The target was a DUF1844 domain-containing protein from a Poribacteria bacterium.

Target sequence: MEETTAQEETQHLPPVDFVSYLANLVETGRLYLNGIPDPETEEVVINLPLVKHIIDTIEMLEEKTKGNLTAPEANFLANTLYELRMGYVRALSRHEAAAQEETTTEETAEEIPADEETDKDTAVGESEGAS

Starting minibinder sequence: GSFSAESEEFQKAMRKFAEQLIDLAENVFEDDPEAEEYVRKLLEGASGENPEESLYKLLDFLEEQLEKDDSEDIRRLHDRVEELVELYDEFEQN

Every structure here, and every gain, loss or lack of change, was computed rather than measured.

The first candidate carried the binder mutations Asn27→Met and Asn94→Gln, and their predicted effect was neutral. Position 27, in helix 1, had no stable contact with the target in either form. In the terminal loop, Asn94 had hydrogen-bonded to the target's Ser93, whereas the longer glutamine only grazed Ser93 and Ala97. The starting design remained the incumbent.

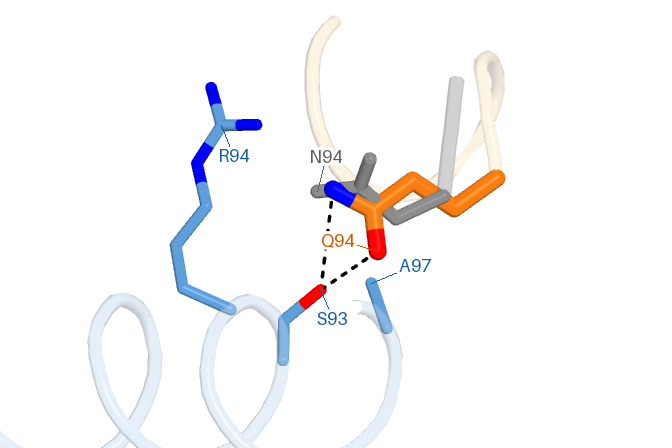
Asn94→Gln beside the target's Ser93, Arg94 and Ala97, with the old side chain in gray, the new one in orange and target residues in blue. In every panel, a dashed line is a polar contact in that particular model; the discussion ignores those that don't recur across predictions.

Lys16→His in helix 1, with Glu83→Val in helix 4, was predicted to be strongly deleterious. Lys16 had lain against the target's Arg85, and Glu83 had lightly touched its Tyr82, Met86 and Arg90. Both replacements shortened a flexible, charged side chain, but the candidate had no reliable placement on the target, so the cause was unclear.

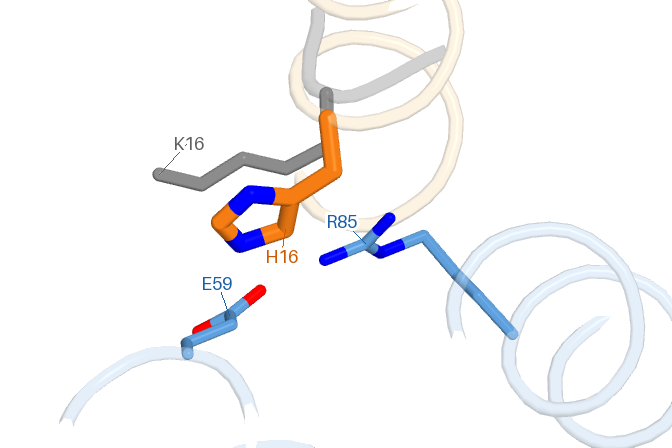
Lys16→His, overlaid on the earlier design's pose, with the target's Glu59 and Arg85.

For Ala13→Ile with Arg80→Glu, the predicted effect was strongly negative, and no trustworthy binding mode emerged. Ala13 had sat against the target's Arg85 and Val89, where a branched side chain may not have fitted. Arg80, in helix 4, had rested on the target's Tyr82 and hydrogen-bonded to it and to Asn79. Glutamate shortened that side chain and reversed its charge, so either mutation could have been responsible.

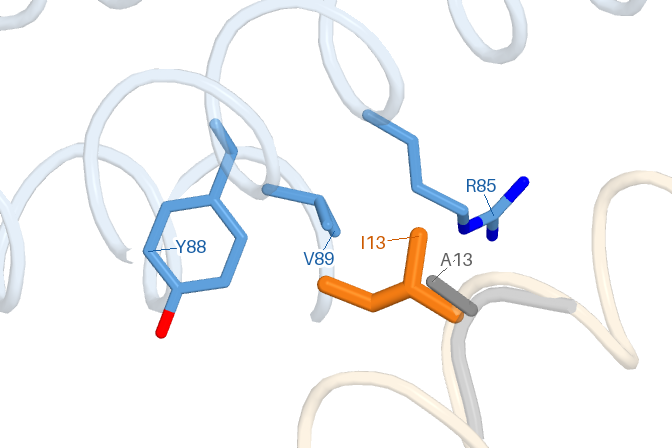
Ala13→Ile, overlaid on the earlier design's pose, with the target's Arg85, Tyr88 and Val89.

Glu6→Pro and Glu9→Lys, both in helix 1, had a negative predicted effect. Glu6 had contacted the target's Leu92 and Glu96, while proline merely brushed Glu96. Glu9 had touched Leu92 and formed a salt bridge with the target's Lys52; lysine paired with Glu96 instead, and the binder shifted. The new salt bridge apparently did not make up for what was lost, and proline may also have disturbed the helix.

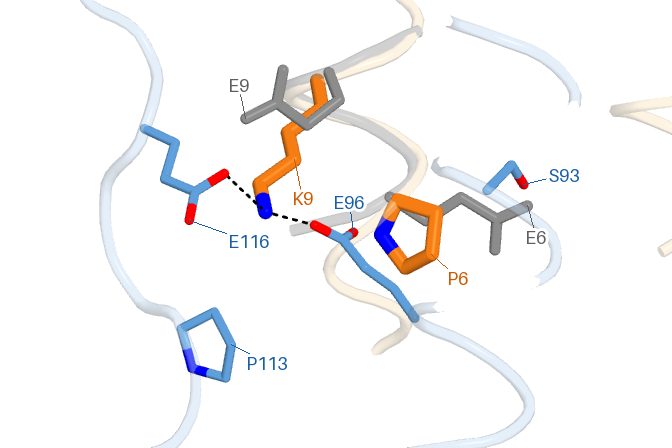
Glu9→Lys and Glu6→Pro near the target's Ser93 and Glu96, with the old binder overlaid on the new pose.

Combining Glu6→Ile with Asn94→Gln was predicted to be neutral. Isoleucine kept the contact with the target's Glu96 and removed a clash of negative charges, but lost the contact with Leu92. Gln94 again only skimmed the target's Ser93 and Ala97. Position 6 thus seemed not to require an acid, and the incumbent stayed.

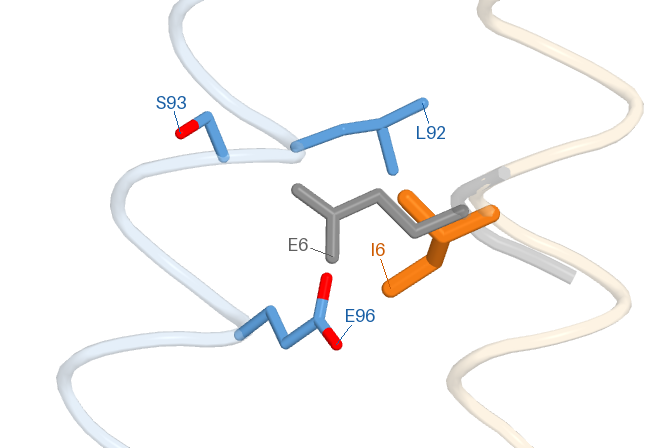
Glu6→Ile with the target's Leu92, Ser93 and Glu96.

Glu9→Arg and Leu87→His together gave a large negative predicted effect, leaving the binder's position uncertain. Arginine put a positive charge where Glu9 had paired with the target's Lys52. In helix 4, histidine put a polar ring where leucine had covered the target's hydrophobic Met86 and Val89. Both were plausible mismatches.

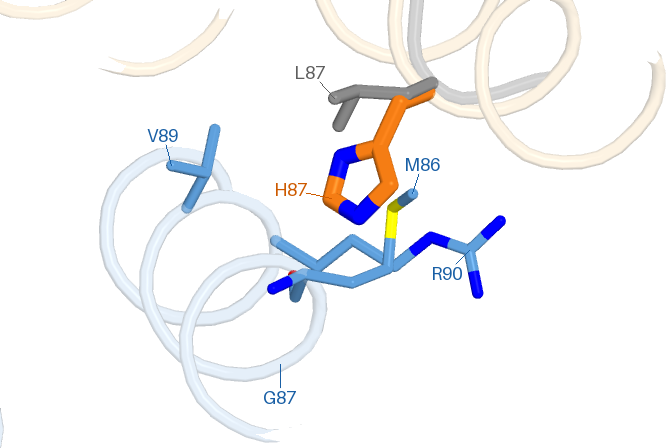
Leu87→His, overlaid on the earlier design's pose, with the target's Met86, Gly87, Val89 and Arg90.

The pairing of Glu9→Lys with Leu87→Asn was predicted to be highly deleterious. It too yielded no dependable complex. Lys9 had still allowed a defined pose when accompanied by Pro6, which cast suspicion on Asn87: a small amide would be a poor cover for the target's Met86 and Val89. The accompanying mutations differed, however, so this remained an inference.

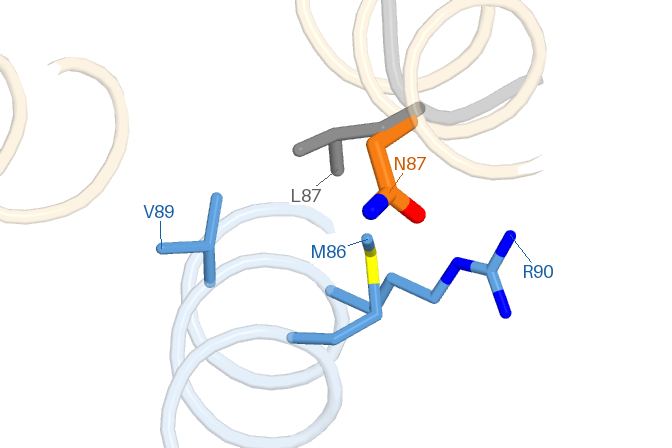
Leu87→Asn, overlaid on the earlier design's pose, with the target's Met86, Val89 and Arg90.

With Arg76→Lys and Leu87→Tyr, both in helix 4, the predicted effect was negligible. Lys76 lay against the target's Asn79, which arginine had only grazed. Tyr87 preserved the contacts with the target's Met86 and Val89 and extended to Arg90, suggesting that its ring could stand in for leucine. The binder shifted, and helix 1 gained one hold while losing others. The incumbent was retained.

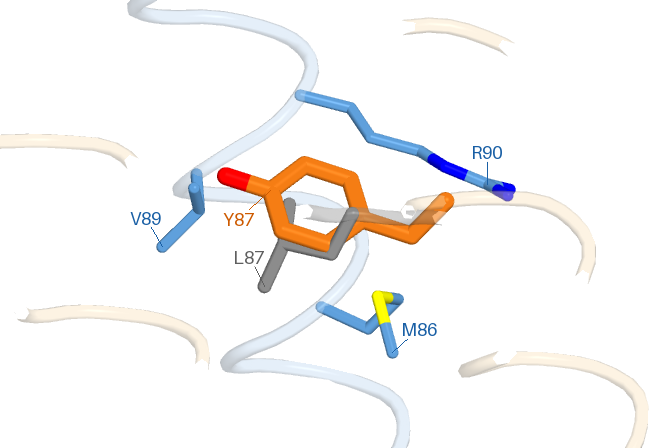
Leu87→Tyr with the target's Met86, Val89 and Arg90.

Arg80→Gln with Glu90→Asp was predicted to be deleterious. Gln80 gave up arginine's hydrogen bonds to the target's Asn79 and Tyr82 and scarcely reached the tyrosine. Further along helix 4, the binder's Glu90 had formed a salt bridge with the target's Arg90, which aspartate did not keep. The binder's Gln20 also lost its hydrogen bond to the target's Arg85. Shorter side chains seemed to lack the reach needed here.

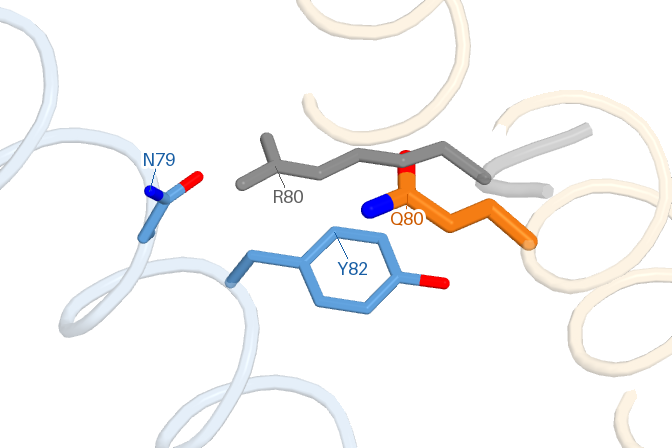
Arg80→Gln with the target's Asn79 and Tyr82.

The predicted effect of Phe17→Trp and Leu87→Trp was sharply negative, and the candidate could not be placed with confidence. Phe17, in helix 1, had nestled among the target's Tyr82, Arg85 and Met86, and Leu87 had met Met86 from helix 4. Two bulky indole rings around the same methionine may have overfilled the space.

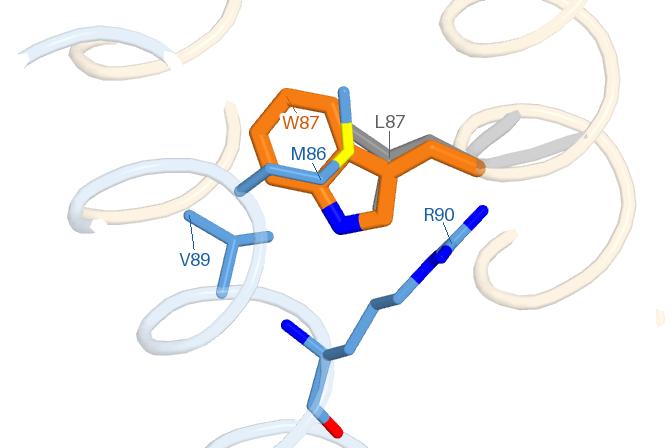
Leu87→Trp, overlaid on the earlier design's pose, with the target's Met86, Val89 and Arg90.

Phe17→Ile with Asn27→Met was predicted to be beneficial, and this candidate became the incumbent. Ile17 touched the same target residues as phenylalanine had, while Met27 stayed clear of the interface. Elsewhere, the binder's Glu6 gained a hydrogen bond to the target's His95, its Glu9 gained one to Tyr88, and its Ala13 moved from Arg85 to Tyr88. The binder's Glu86 lost a salt bridge to the target's Arg90. The smaller isoleucine may have let helix 1 seat more favorably. Since Met27 had appeared in a neutral candidate, Ile17 was the likelier cause, though it was not tested alone.

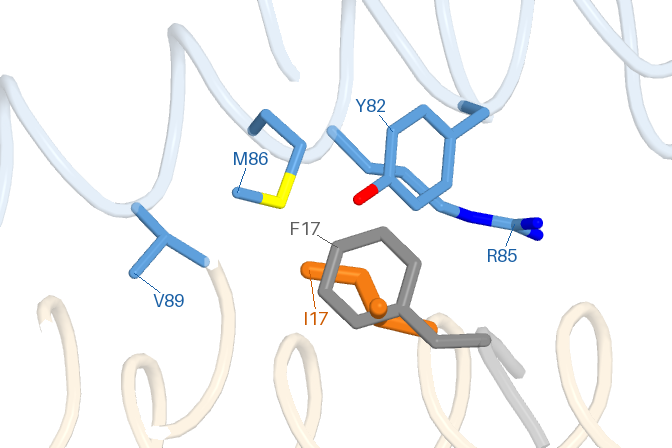
Phe17→Ile with the target's Tyr82, Arg85, Met86 and Val89.

On this new background, Gln20→Leu with Asn94→Ser had a strongly negative predicted effect. Gln20, in helix 1, had hydrogen-bonded to the target's Arg85 and to the backbone of Ala78 while lying against Tyr82. Leucine touched Leu81 and Arg85, but its side chain could form neither bond. Ser94 also lost asparagine's contacts with the target's Ser93 and Ala97, so both sites gave up polar attachments.

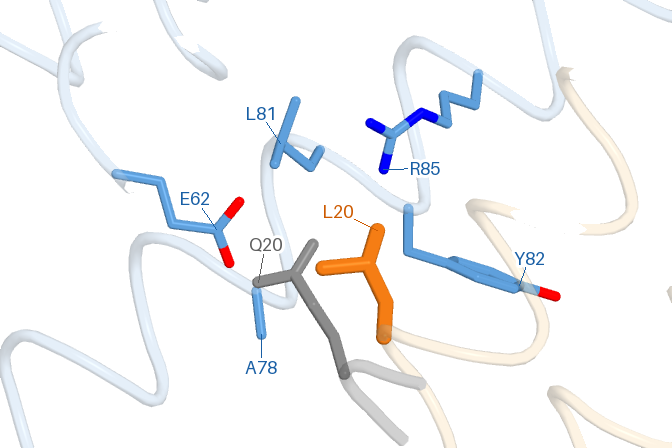
Gln20→Leu with the target's Glu62, Ala78, Leu81, Tyr82 and Arg85.

Ile17→Tyr together with Gln20→Phe was predicted to be severely deleterious. No credible pose was found. The mutations placed two aromatic rings a helical turn apart, where the incumbent met the target's Tyr82 and Arg85, and removed the amide of Gln20. Crowding and lost hydrogen bonds were both possible causes.

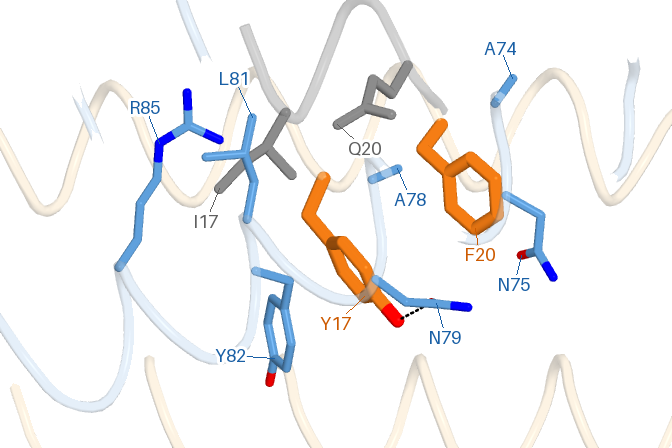
Ile17→Tyr and Gln20→Phe with target residues including Ala78, Leu81, Tyr82 and Arg85.

For Ile17→Phe with Gln20→Met, the predicted effect was large and negative. Met20 contacted the target's Ala78, Leu81 and Tyr82 without replacing glutamine's hydrogen bonds. Phe17 kept the same neighbors as isoleucine, but the binder's contacts with the target's His95 and Tyr88 disappeared. They had arrived with Ile17, which strengthened the inference that this position influenced how helix 1 sat.

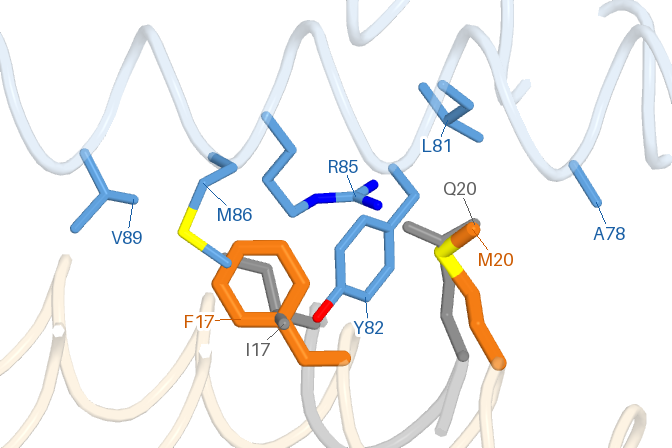
Gln20→Met and Ile17→Phe with the target's Ala78, Leu81, Tyr82, Arg85, Met86 and Val89.

Lys16→Gln and Ile17→Leu produced a negative predicted effect. Gln16 stayed against the target's Arg85 and added a hydrogen bond to Glu59, and Leu17 retained isoleucine's partners. These contacts did not explain the decline. Changes elsewhere may have mattered: the binder's Lys12 approached the like-charged Lys52 of the target, and the binder's Glu83 and Phe91 lost contacts with the target's Tyr82 and Ser93, respectively.

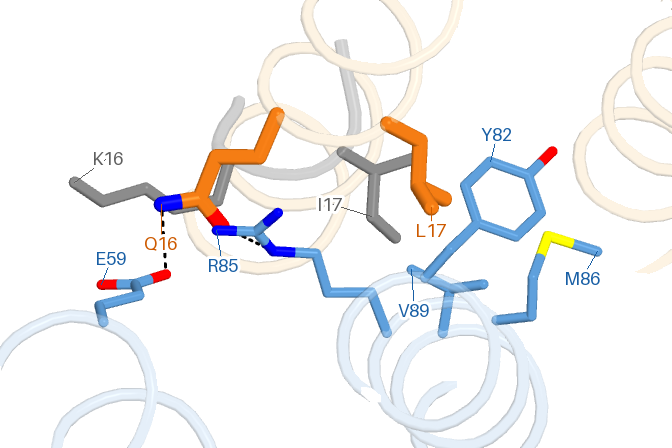
Ile17→Leu and Lys16→Gln with the target's Glu59, Tyr82, Arg85, Met86 and Val89.

A candidate bearing Glu6→Ser and Ile17→Tyr was predicted to be strongly deleterious. Serine lost the hydrogen bond to the target's His95 and only brushed Glu96. Tyr17 contacted the target's Tyr82 and Met86 but no longer Arg85. This agreed with a site that preferred a compact side chain to a ring, although the loss at position 6 could have contributed.

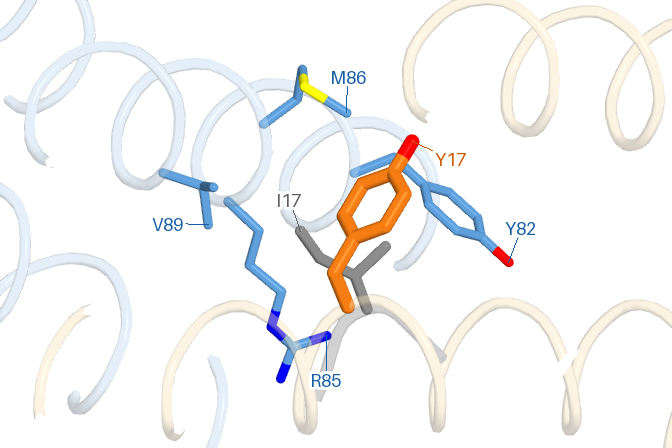
Ile17→Tyr with the target's Tyr82, Arg85, Met86 and Val89.

The predicted effect of Glu9→Asp with Arg80→Gln was negative. Aspartate kept the charge but, one methylene shorter, lost the hydrogen bond to the target's Tyr88 and hardly touched Leu92. Gln80 held on to the target's Tyr82, including a hydrogen bond involving backbone, but lost the bond to Asn79. Side-chain length again appeared to matter.

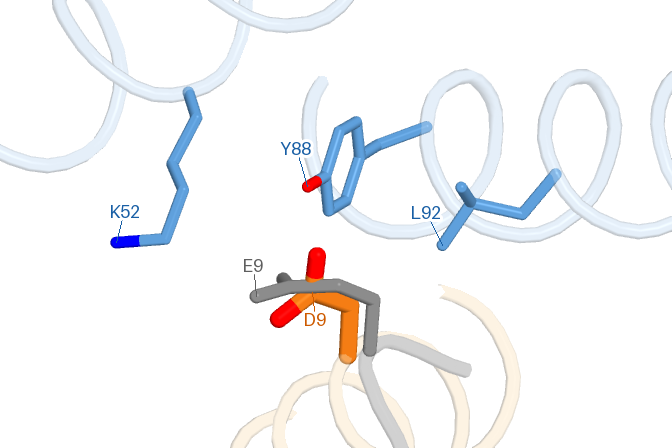
Glu9→Asp with the target's Lys52, Tyr88 and Leu92.

Leu84→Ala with Asn94→Gln had a positive predicted effect and replaced the incumbent. In helix 4, Leu84 had made no lasting target contact, and alanine only grazed the target's Met86. Gln94 kept asparagine's partners on the target, Ser93 and Ala97, and added hydrogen bonds involving backbone with Ala97 and Gln100. The binder's Ile17 also reached the target's Val89, while its Leu87 lost that contact. Gln94 had twice appeared in neutral candidates, so its new bonds may have depended on Ile17 or Ala84, and neither mutation could take sole credit.

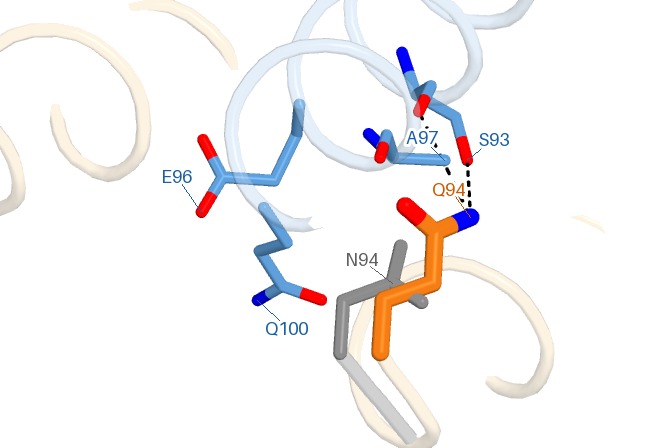
Asn94→Gln with the target's Ser93, Glu96, Ala97 and Gln100, the old binder being overlaid on the new pose.

This candidate was the best overall, carrying Phe17→Ile, Asn27→Met, Leu84→Ala and Asn94→Gln. Its predicted improvement over the start was large, and its interface was modelled with confidence.

Final minibinder sequence: GSFSAESEEFQKAMRKIAEQLIDLAEMVFEDDPEAEEYVRKLLEGASGENPEESLYKLLDFLEEQLEKDDSEDIRRLHDRVEEAVELYDEFEQQ

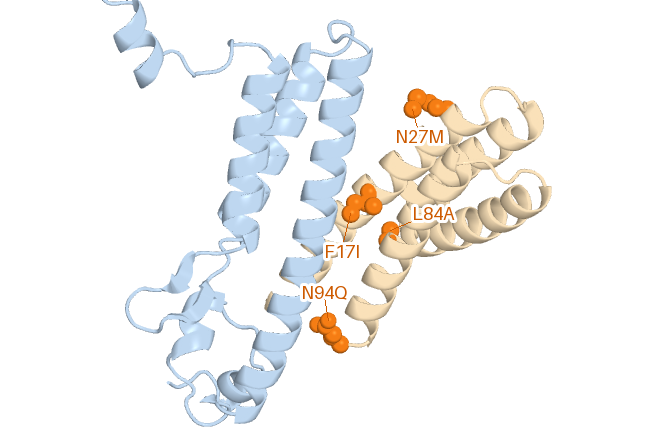
The final complex, with the target in pale blue, the binder in pale orange and side chains that differ from the start as orange spheres.

The predictions favored a binder whose helices 1 and 4 covered the target's Tyr82, Met86 and Val89 with nonpolar side chains of moderate size. Isoleucine was preferred at binder position 17, supported by Phe10, Met14 and Leu21, with a small Ala13 against the target's Tyr88. Leucine suited binder position 87, where tyrosine was tolerated on the starting background.

Around this core, the predictions favored polar side chains with sufficient reach: the binder's Gln20 for the target's Ala78 backbone and Arg85, Glu9 for Tyr88 and Lys52, Glu6 for His95, Arg80 for Tyr82, Glu83 for Arg90 and, in the final context, Gln94 for Ser93, Ala97 and Gln100. Because mutations came in pairs, the individual preferences remained inferences. The binder changes that the predictions argued against were aromatic rings at 17, hydrophobic replacements at 20, a positive charge at 9, shorter side chains at 9 or 80, and histidine, asparagine or tryptophan at 87.